Side-chain swaps in a nanobody against a Reinekea marina DUF7079 family protein

The target was a DUF7079 family protein from Reinekea marina: MMMSQINLNKRKPVWVALSDLFLDTDVTRYYENIVRVCVESDYSPEEIRLILFDEVAPAVSKNLLSVAGEWSGFDKGWLIEEIIRGIRRKKPFFGFLNKWTKTIGIKHYLKEHWSVLEPRIVALRDGA

The starting nanobody, numbered sequentially along its chain, was: QVQLVESGGGLVQAGGSLRLSCGASGTISSFTLVGWYRQASGKQRELVASIMFGDIIVYADSVKGRFTISRDNAKNTVYLQMNSLKPEDTAVYYCKAVRRRRNTLYAYWGQGTQVTVSS

Computed backbone of the complex, before any changes:
Amino acid sequence: MMMSQINLNKRKPVWVALSDLFLDTDVTRYYENIVRVCVESDYSPEEIRLILFDEVAPAVSKNLLSVAGEWSGFDKGWLIEEIIRGIRRKKPFFGFLNKWTKTIGIKHYLKEHWSVLEPRIVALRDGA
Amino acid sequence: QVQLVESGGGLVQAGGSLRLSCGASGTISSFTLVGWYRQASGKQRELVASIMFGDIIVYADSVKGRFTISRDNAKNTVYLQMNSLKPEDTAVYYCKAVRRRRNTLYAYWGQGTQVTVSS
Repeated sequence: MMMSQINLNKRKPVWVALSDLFLDTDVTRYYENIVRVCVESDYSPEEIRLILFDEVAPAVSKNLLSVAGEWSGFDKGWLIEEIIRGIRRKKPFFGFLNKWTKTIGIKHYLKEHWSVLEPRIVALRDGA
Repeated sequence: QVQLVESGGGLVQAGGSLRLSCGASGTISSFTLVGWYRQASGKQRELVASIMFGDIIVYADSVKGRFTISRDNAKNTVYLQMNSLKPEDTAVYYCKAVRRRRNTLYAYWGQGTQVTVSS
């Protein structure tokens, strides 16, 4: 994915909203806001799924596991820059799959949340 | 203010087993990640095993099949069962806990416990 093909004004709110799935609390409380932001973005449900799995989850997971991130600011700006860094590496889609095969549990975690979010996004767009 | 206390390290012969424990002063199930890292003399600290989001387990390739991470939420304790130990497993083992809050990530480390595997 080339960075020049991403509308950052459109993409950043989606990145931030999806990242709430990785907070240390009951993240189901954030479902309504996540759905609203995703609907407002005009990305298709499939595009949003790929953004979650290929862009957001790798950046957050890498930081959580890294020794170098034992204390680093983890604000909205840092999150955005970490995601951009992952995209620019062009770590291939296949590289993402290799990492996910080592963490089957995180794929399951995301699928469970996505199974709730996707129908709500579709429903709100049909009602619009 | 999270305090992590490791125990269970020691000297063991190659092929032997040890079980490390990490007691936490906070509720262990509330951490985004809990895990074990190690640092051999003269080397960088490296991931050994972690539990993310309550039940997602990741192992370093070098320990997969020999080490098992687990936790007991009632005891606020994370464990590392180390079997088939090798001399190259000799290191200081550290417990880590991470909280991801909106806009902030907090990482906490224990003081470390020495594991020495003799040939």

All structures and effects on binding were computed from predictions of the interface, and none was measured.

The first variant carried S30Y and Y106E, and its predicted hold on the target was neither tighter nor looser. In the binder's CDR1, Ser30 had only grazed the target's Asp24, and tyrosine did no more. Position 106 in CDR3 made no lasting contact as either tyrosine or glutamate. Although the binder's Arg99 came to rest against Asp24, the starting design remained the parent sequence.

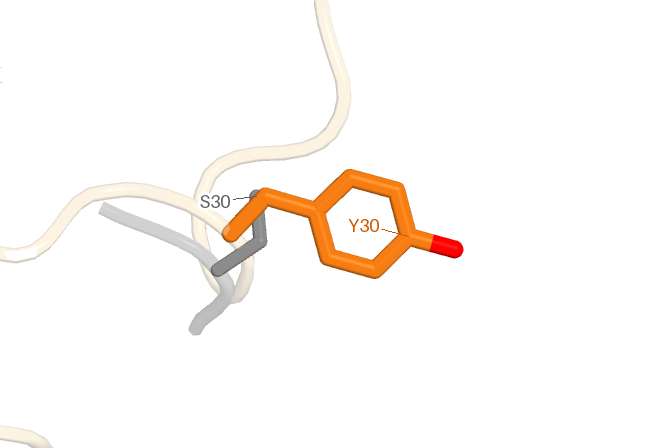
S30Y, with the old side chain gray and the new one orange; target residues, blue in close-ups, are too distant to be drawn here. The close-ups each come from a single predicted structure, whose polar contacts are dashed; the text follows the consensus of the predictions, so the two can differ.

The predicted consequence of F53L with K96N was greatly weakened binding. The binder's Phe53, in CDR2, had nestled among the target's Phe22, Leu64, Ile106 and Tyr109, while Lys96 in CDR3 hydrogen-bonded to the target backbone at Leu64 and Ser66. The variant could not be placed reliably. Leucine may have underfilled the hydrophobic patch, or asparagine fallen short of the backbone, but the two effects could not be separated.

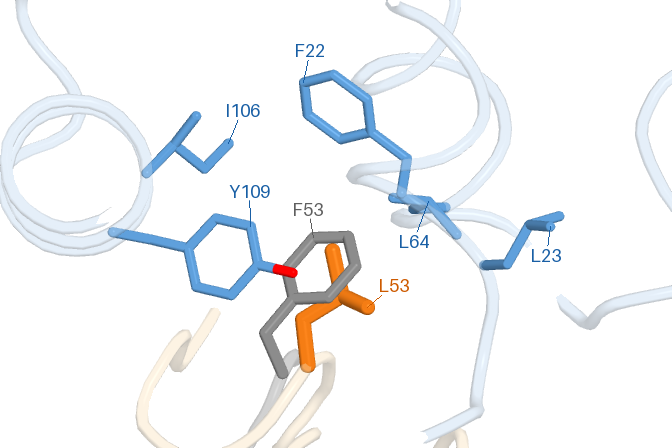
F53L beside the target's Phe22, Leu23, Leu64, Ile106 and Tyr109.

Should T32K, M52F and K96S be made together, the prediction ran, recognition of the target would deteriorate sharply. The binder's Thr32 in CDR1 and Met52 in CDR2 had both leaned on the target's Leu64, with Met52 also reaching Leu65. No dependable complex emerged. A charge and a rigid ring may have fitted poorly beside these leucines, and serine probably lacked the reach for lysine's hydrogen bonds.

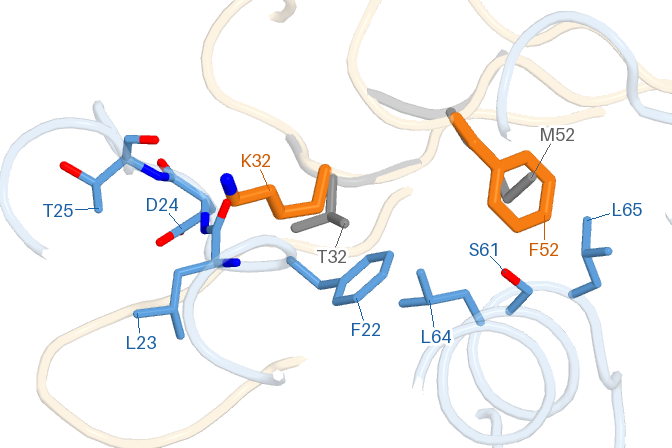
T32K and M52F, laid onto the parent's pose, near target residues including Phe22, Leu64 and Leu65.

In the variant with R100W and L105H, predicted recognition of the target was poorer. Arg100 in the binder's CDR3 had hydrogen-bonded to the target's Ser19, paired backbones with Asp24, and lain against Phe22, Leu23 and Phe74. The binder's Leu105 had also touched Phe74. The new arrangement was uncertain, but tryptophan offers less hydrogen bonding than arginine, and histidine is more polar than leucine, so either swap could have contributed.

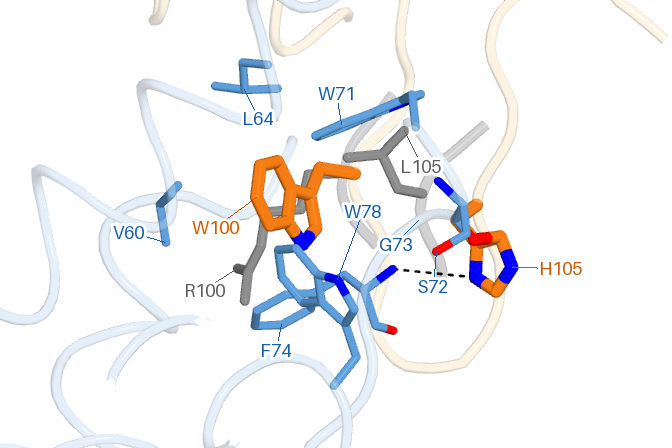
R100W and L105H, with target residues including Val60, Leu64, Trp71 and Phe74.

It was L33E, K96Q and R100K that came next, and the result was modelled as a far looser binder than the parent sequence. No trustworthy placement was found. Glutamate put a charge where Leu33 of the binder's CDR1 had met the target's Leu64 and Leu65, and the other swaps altered two hydrogen-bonding CDR3 side chains. Every variant lacking Lys96 had fared very poorly, which suggested a need for it, although it was never swapped alone.

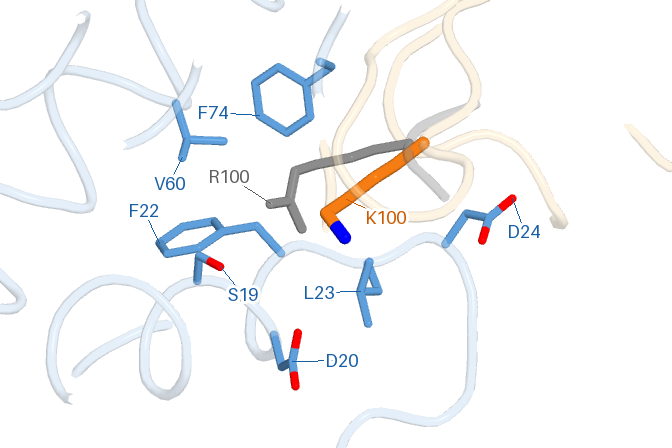
R100K, laid onto the parent's pose, among target residues including Ser19, Leu23, Asp24 and Phe74.

The next change to the starting design was R102K with T104G, and the computed hold on the target became tighter. In the binder's CDR3, Lys102 kept arginine's salt bridge to the target's Asp20 and also settled against Leu23 and Tyr30. Gly104 gave up threonine's backbone hydrogen bond to the target's Phe74, merely brushing it and Gly73, while the binder's Val98 gained contact with Leu64. Glycine's flexibility may have let the loop seat lysine's aliphatic stem, though neither swap was tested alone. Both entered the parent sequence.

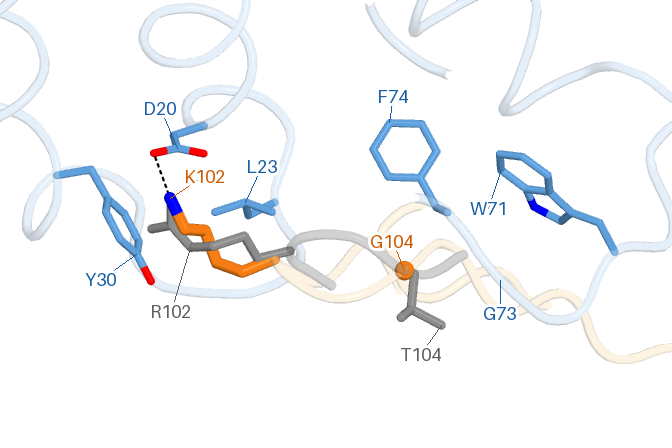
R102K and T104G, with target residues including Asp20, Leu23, Tyr30 and Phe74.

The modelled consequence of I56E with Y106Q was much weaker binding. Ile56 in the binder's CDR2 had rested on a target helix at Gly105, Ile106 and Tyr109, and the binder's Tyr106 had by now found the target's Ser72. The variant had no convincing position on the target. The cost of burying a carboxylate against that largely nonpolar surface was a plausible cause, though losing the tyrosine may also have mattered.

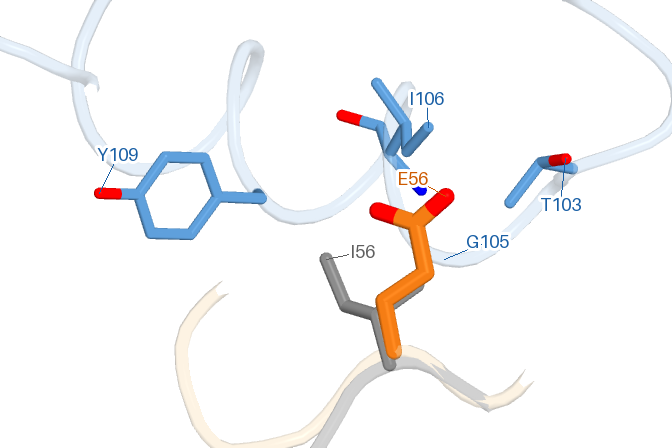
I56E, laid onto the parent's pose, beside the target's Thr103, Gly105, Ile106 and Tyr109.

Were T32I and G104R to be made, recognition was expected to deteriorate severely. The binder's Thr32 had touched the target's Leu64, and Gly104 had skimmed the target loop at Gly73 and Phe74. The new contacts could not be read with confidence. Both swaps added bulk, so crowding was a possible cause, even though isoleucine would ordinarily suit a leucine neighbour.

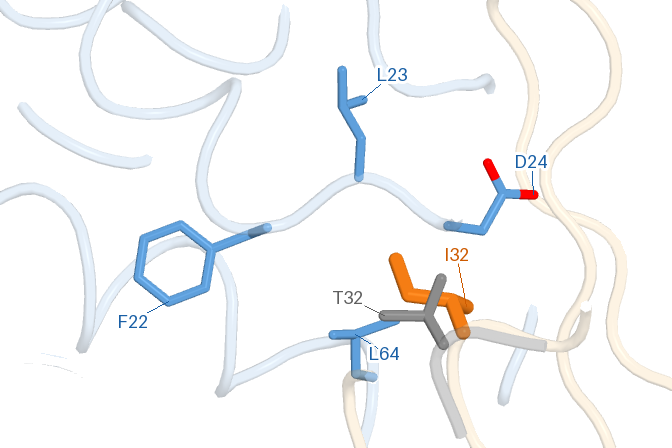
T32I near the target's Phe22, Leu23, Asp24 and Leu64.

In the F53Y and R99M variant, computed recognition was much poorer. The binder's Phe53 had sat against the target's Phe22, Leu64 and Tyr109, and Arg99 in CDR3 had formed a salt bridge with the target's Asp24. Methionine could not keep that charge pair, and tyrosine's hydroxyl may have been hard to bury. Without a reliable structure, neither explanation could be singled out.

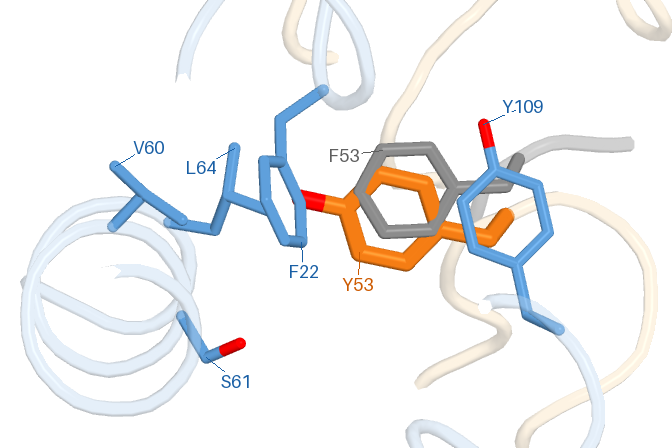
F53Y with the target's Phe22, Val60, Ser61, Leu64 and Tyr109.

It was I56V, R101K and N103D that were evaluated next, giving a predicted tighter binder than the parent sequence. The binder's Val56 stayed on the target's Gly105 and Ile106 but no longer reached Tyr109. In CDR3, Lys101 kept the salt bridge to the target's Asp24, and Asp103, like the asparagine before it, hardly met the target near Phe74. The binder's Met52 regained contact with Leu64. These small shifts did not clearly explain the gain, and all three swaps were carried forward.

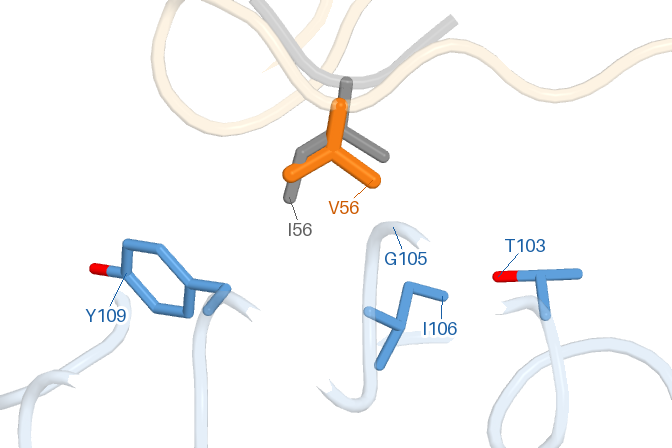
I56V beside the target's Thr103, Gly105, Ile106 and Tyr109.

With the change to S30T, D103M and G104V, the predicted hold on the target was looser. The binder's Thr30, like serine, only brushed the target's Asp24. At the previously lightly engaged CDR3 positions, Met103 lay against the target's Asp75 and Lys76, and Val104 restored the backbone hydrogen bond to Phe74. The binder's Lys101 added contact with Asp24, but Arg100 lost a contact it had acquired with the target's Val60. Fastening this part of the loop may have disturbed its fit elsewhere.

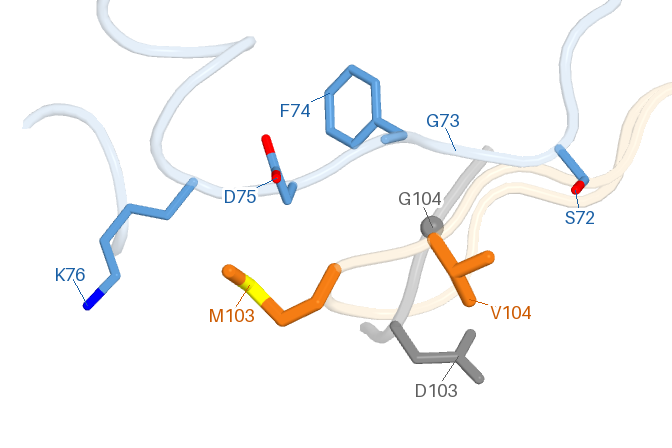
D103M and G104V along the target's Ser72, Gly73, Phe74, Asp75 and Lys76.

The computed consequence of S50T, V58D and K102P was weakened binding. In the binder's CDR2, Thr50 met the target's Leu65 more fully than serine had, and position 58 moved from the target's Trp100 to its Lys102. In CDR3, Pro102 kept only the contact with the target's Leu23, giving up Tyr30 and the Asp20 salt bridge. The binder's Arg45 and Arg100 also parted from Val67 and Val60, respectively. The missing charge pair was a likely contributor, though it was not isolated.

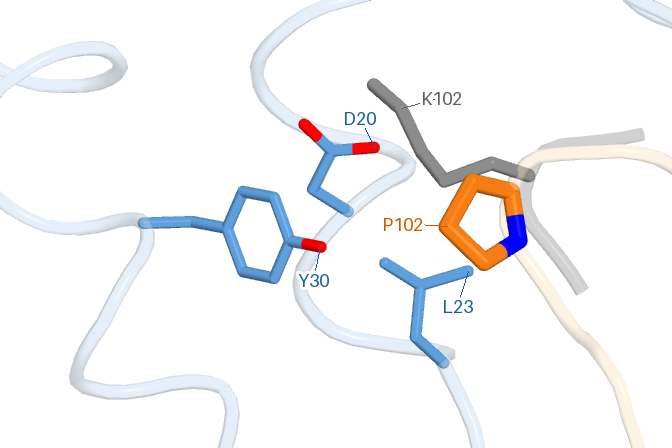
K102P with the target's Asp20, Leu23 and Tyr30.

Should S30K and D55G be made, recognition was predicted to improve. The binder's Lys30 only grazed the target's Asp24, as serine had, and position 55 in CDR2 had no persistent contact before or after. The binder's Met52 and Arg100 even lost touch with Leu64 and Val60, respectively, so the contacts did not explain the result. Both swaps made the binder more positive, which may have suited the site's acidic residues. This variant became the parent sequence.

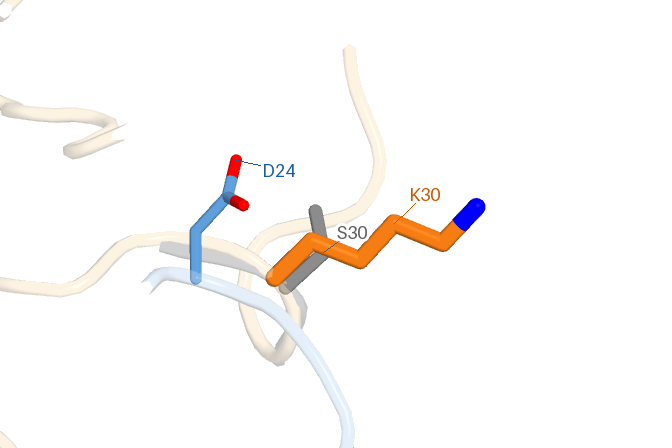
S30K near the target's Asp24.

In the variant with T32E and K102R, modelled recognition was far poorer. The binder's position 32 left the target's Leu64 for Leu23 and Asp24, hydrogen-bonding to the latter's backbone. Arg102 held none of lysine's contacts with the target's Asp20, Leu23 and Tyr30. The binder also lost Arg99's salt bridge to Asp24 and Arg100's hydrogen bond to the Ser19 backbone. Since Arg102 had paired with Asp20 in the starting design, suspicion fell on Glu32, whose charge beside Asp24 may have unsettled CDR3.

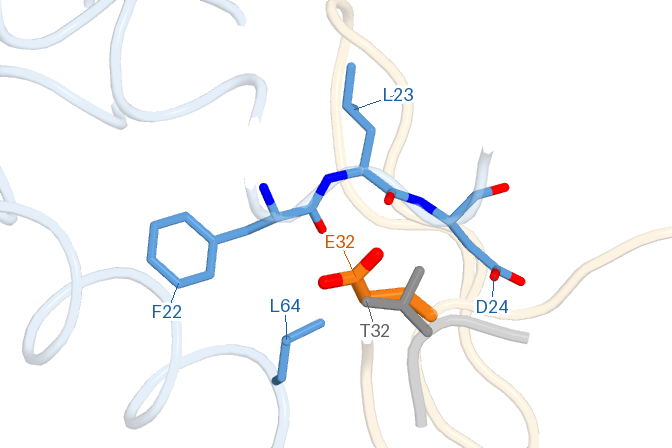
T32E with the target's Phe22, Leu23, Asp24 and Leu64.

It was Y59F with R99Y that followed, and the binder was predicted to be looser than the parent sequence. In CDR2, the previously unengaged position 59 joined Val58 in gaining contact with the target's Trp100, while Phe53 slipped off the target's Ile106. The binder's Tyr99 still touched Asp24 but could not form arginine's salt bridge. The added hydrophobic contact apparently did not make up for these losses.

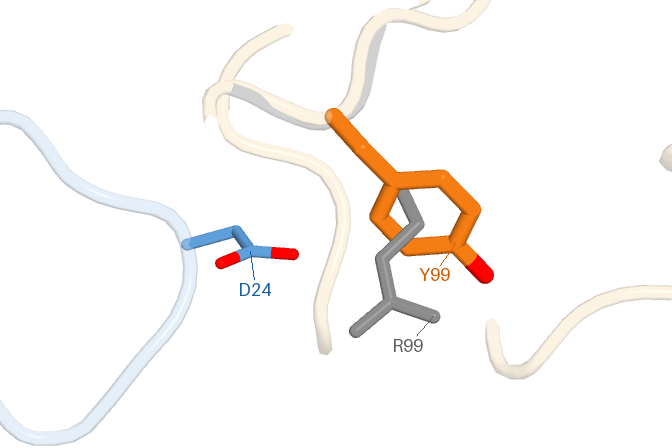
R99Y beside the target's Asp24.

The change to L33Y and D103I left the predicted hold on the target much looser. The binder's Leu33 had fitted against the target's Leu64 and Leu65, whereas Asp103 had scarcely reached Phe74. No credible bound arrangement was obtained. Tyrosine may have been too large for the leucine pair. Together with the earlier L33E variant, this hinted that both size and polarity mattered at position 33, though neither swap was made alone.

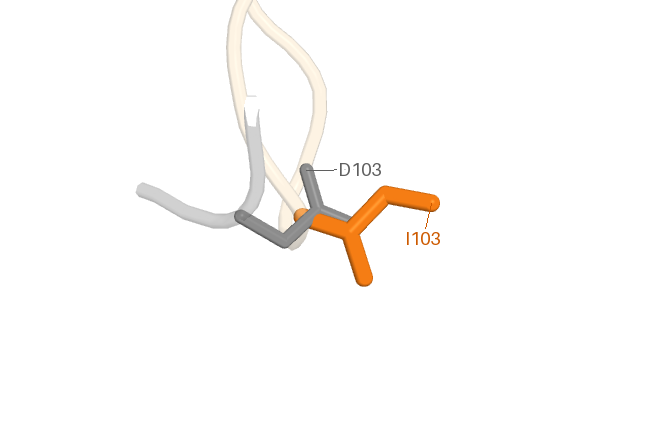
D103I, laid onto the parent's pose, with no target residue near enough to be drawn.

The best design overall was the variant that introduced S30K and D55G, having inherited I56V, R101K, R102K, N103D and T104G. It was predicted to bind far better than the starting design, with a confidently modelled interface.

Its sequence was: QVQLVESGGGLVQAGGSLRLSCGASGTISKFTLVGWYRQASGKQRELVASIMFGGVIVYADSVKGRFTISRDNAKNTVYLQMNSLKPEDTAVYYCKAVRRKKDGLYAYWGQGTQVTVSS

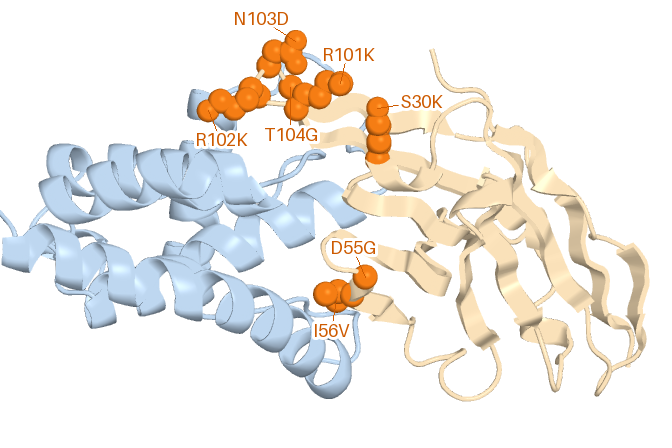
The whole final complex, with the target pale blue, the binder pale orange and the side chains that differ from the start as orange spheres.

Because swaps always came in groups, the preferences at single positions remained inferences. The predictions favored a close-fitting, mostly nonpolar surface around the target's Leu64 and Leu65, supplied by the binder's Thr32, Leu33, Leu47, Met52, Val98 and Leu105, with the long Lys96 reaching the target backbone. They also favored phenylalanine at binder position 53, among the target's Phe22, Leu64, Ile106 and Tyr109, and a compact aliphatic residue at 56. The framework residues Tyr37, Arg45 and Trp109 covered the target's Val67 but were never varied.

Around the target's Asp20 and Asp24, the predictions favored a positively charged CDR3, with Arg99 and Lys101 paired to Asp24, Arg100 hydrogen-bonded to Ser19, and Lys102 bridging to Asp20 while lying against Leu23 and Tyr30. Glycine at binder position 104 appeared to suit this arrangement. The predictions went against variants that added charge or bulk at binder positions 32 and 33, replaced Phe53, shortened Lys96, put an acid at 56, or removed a positive charge at 99, 100 or 102.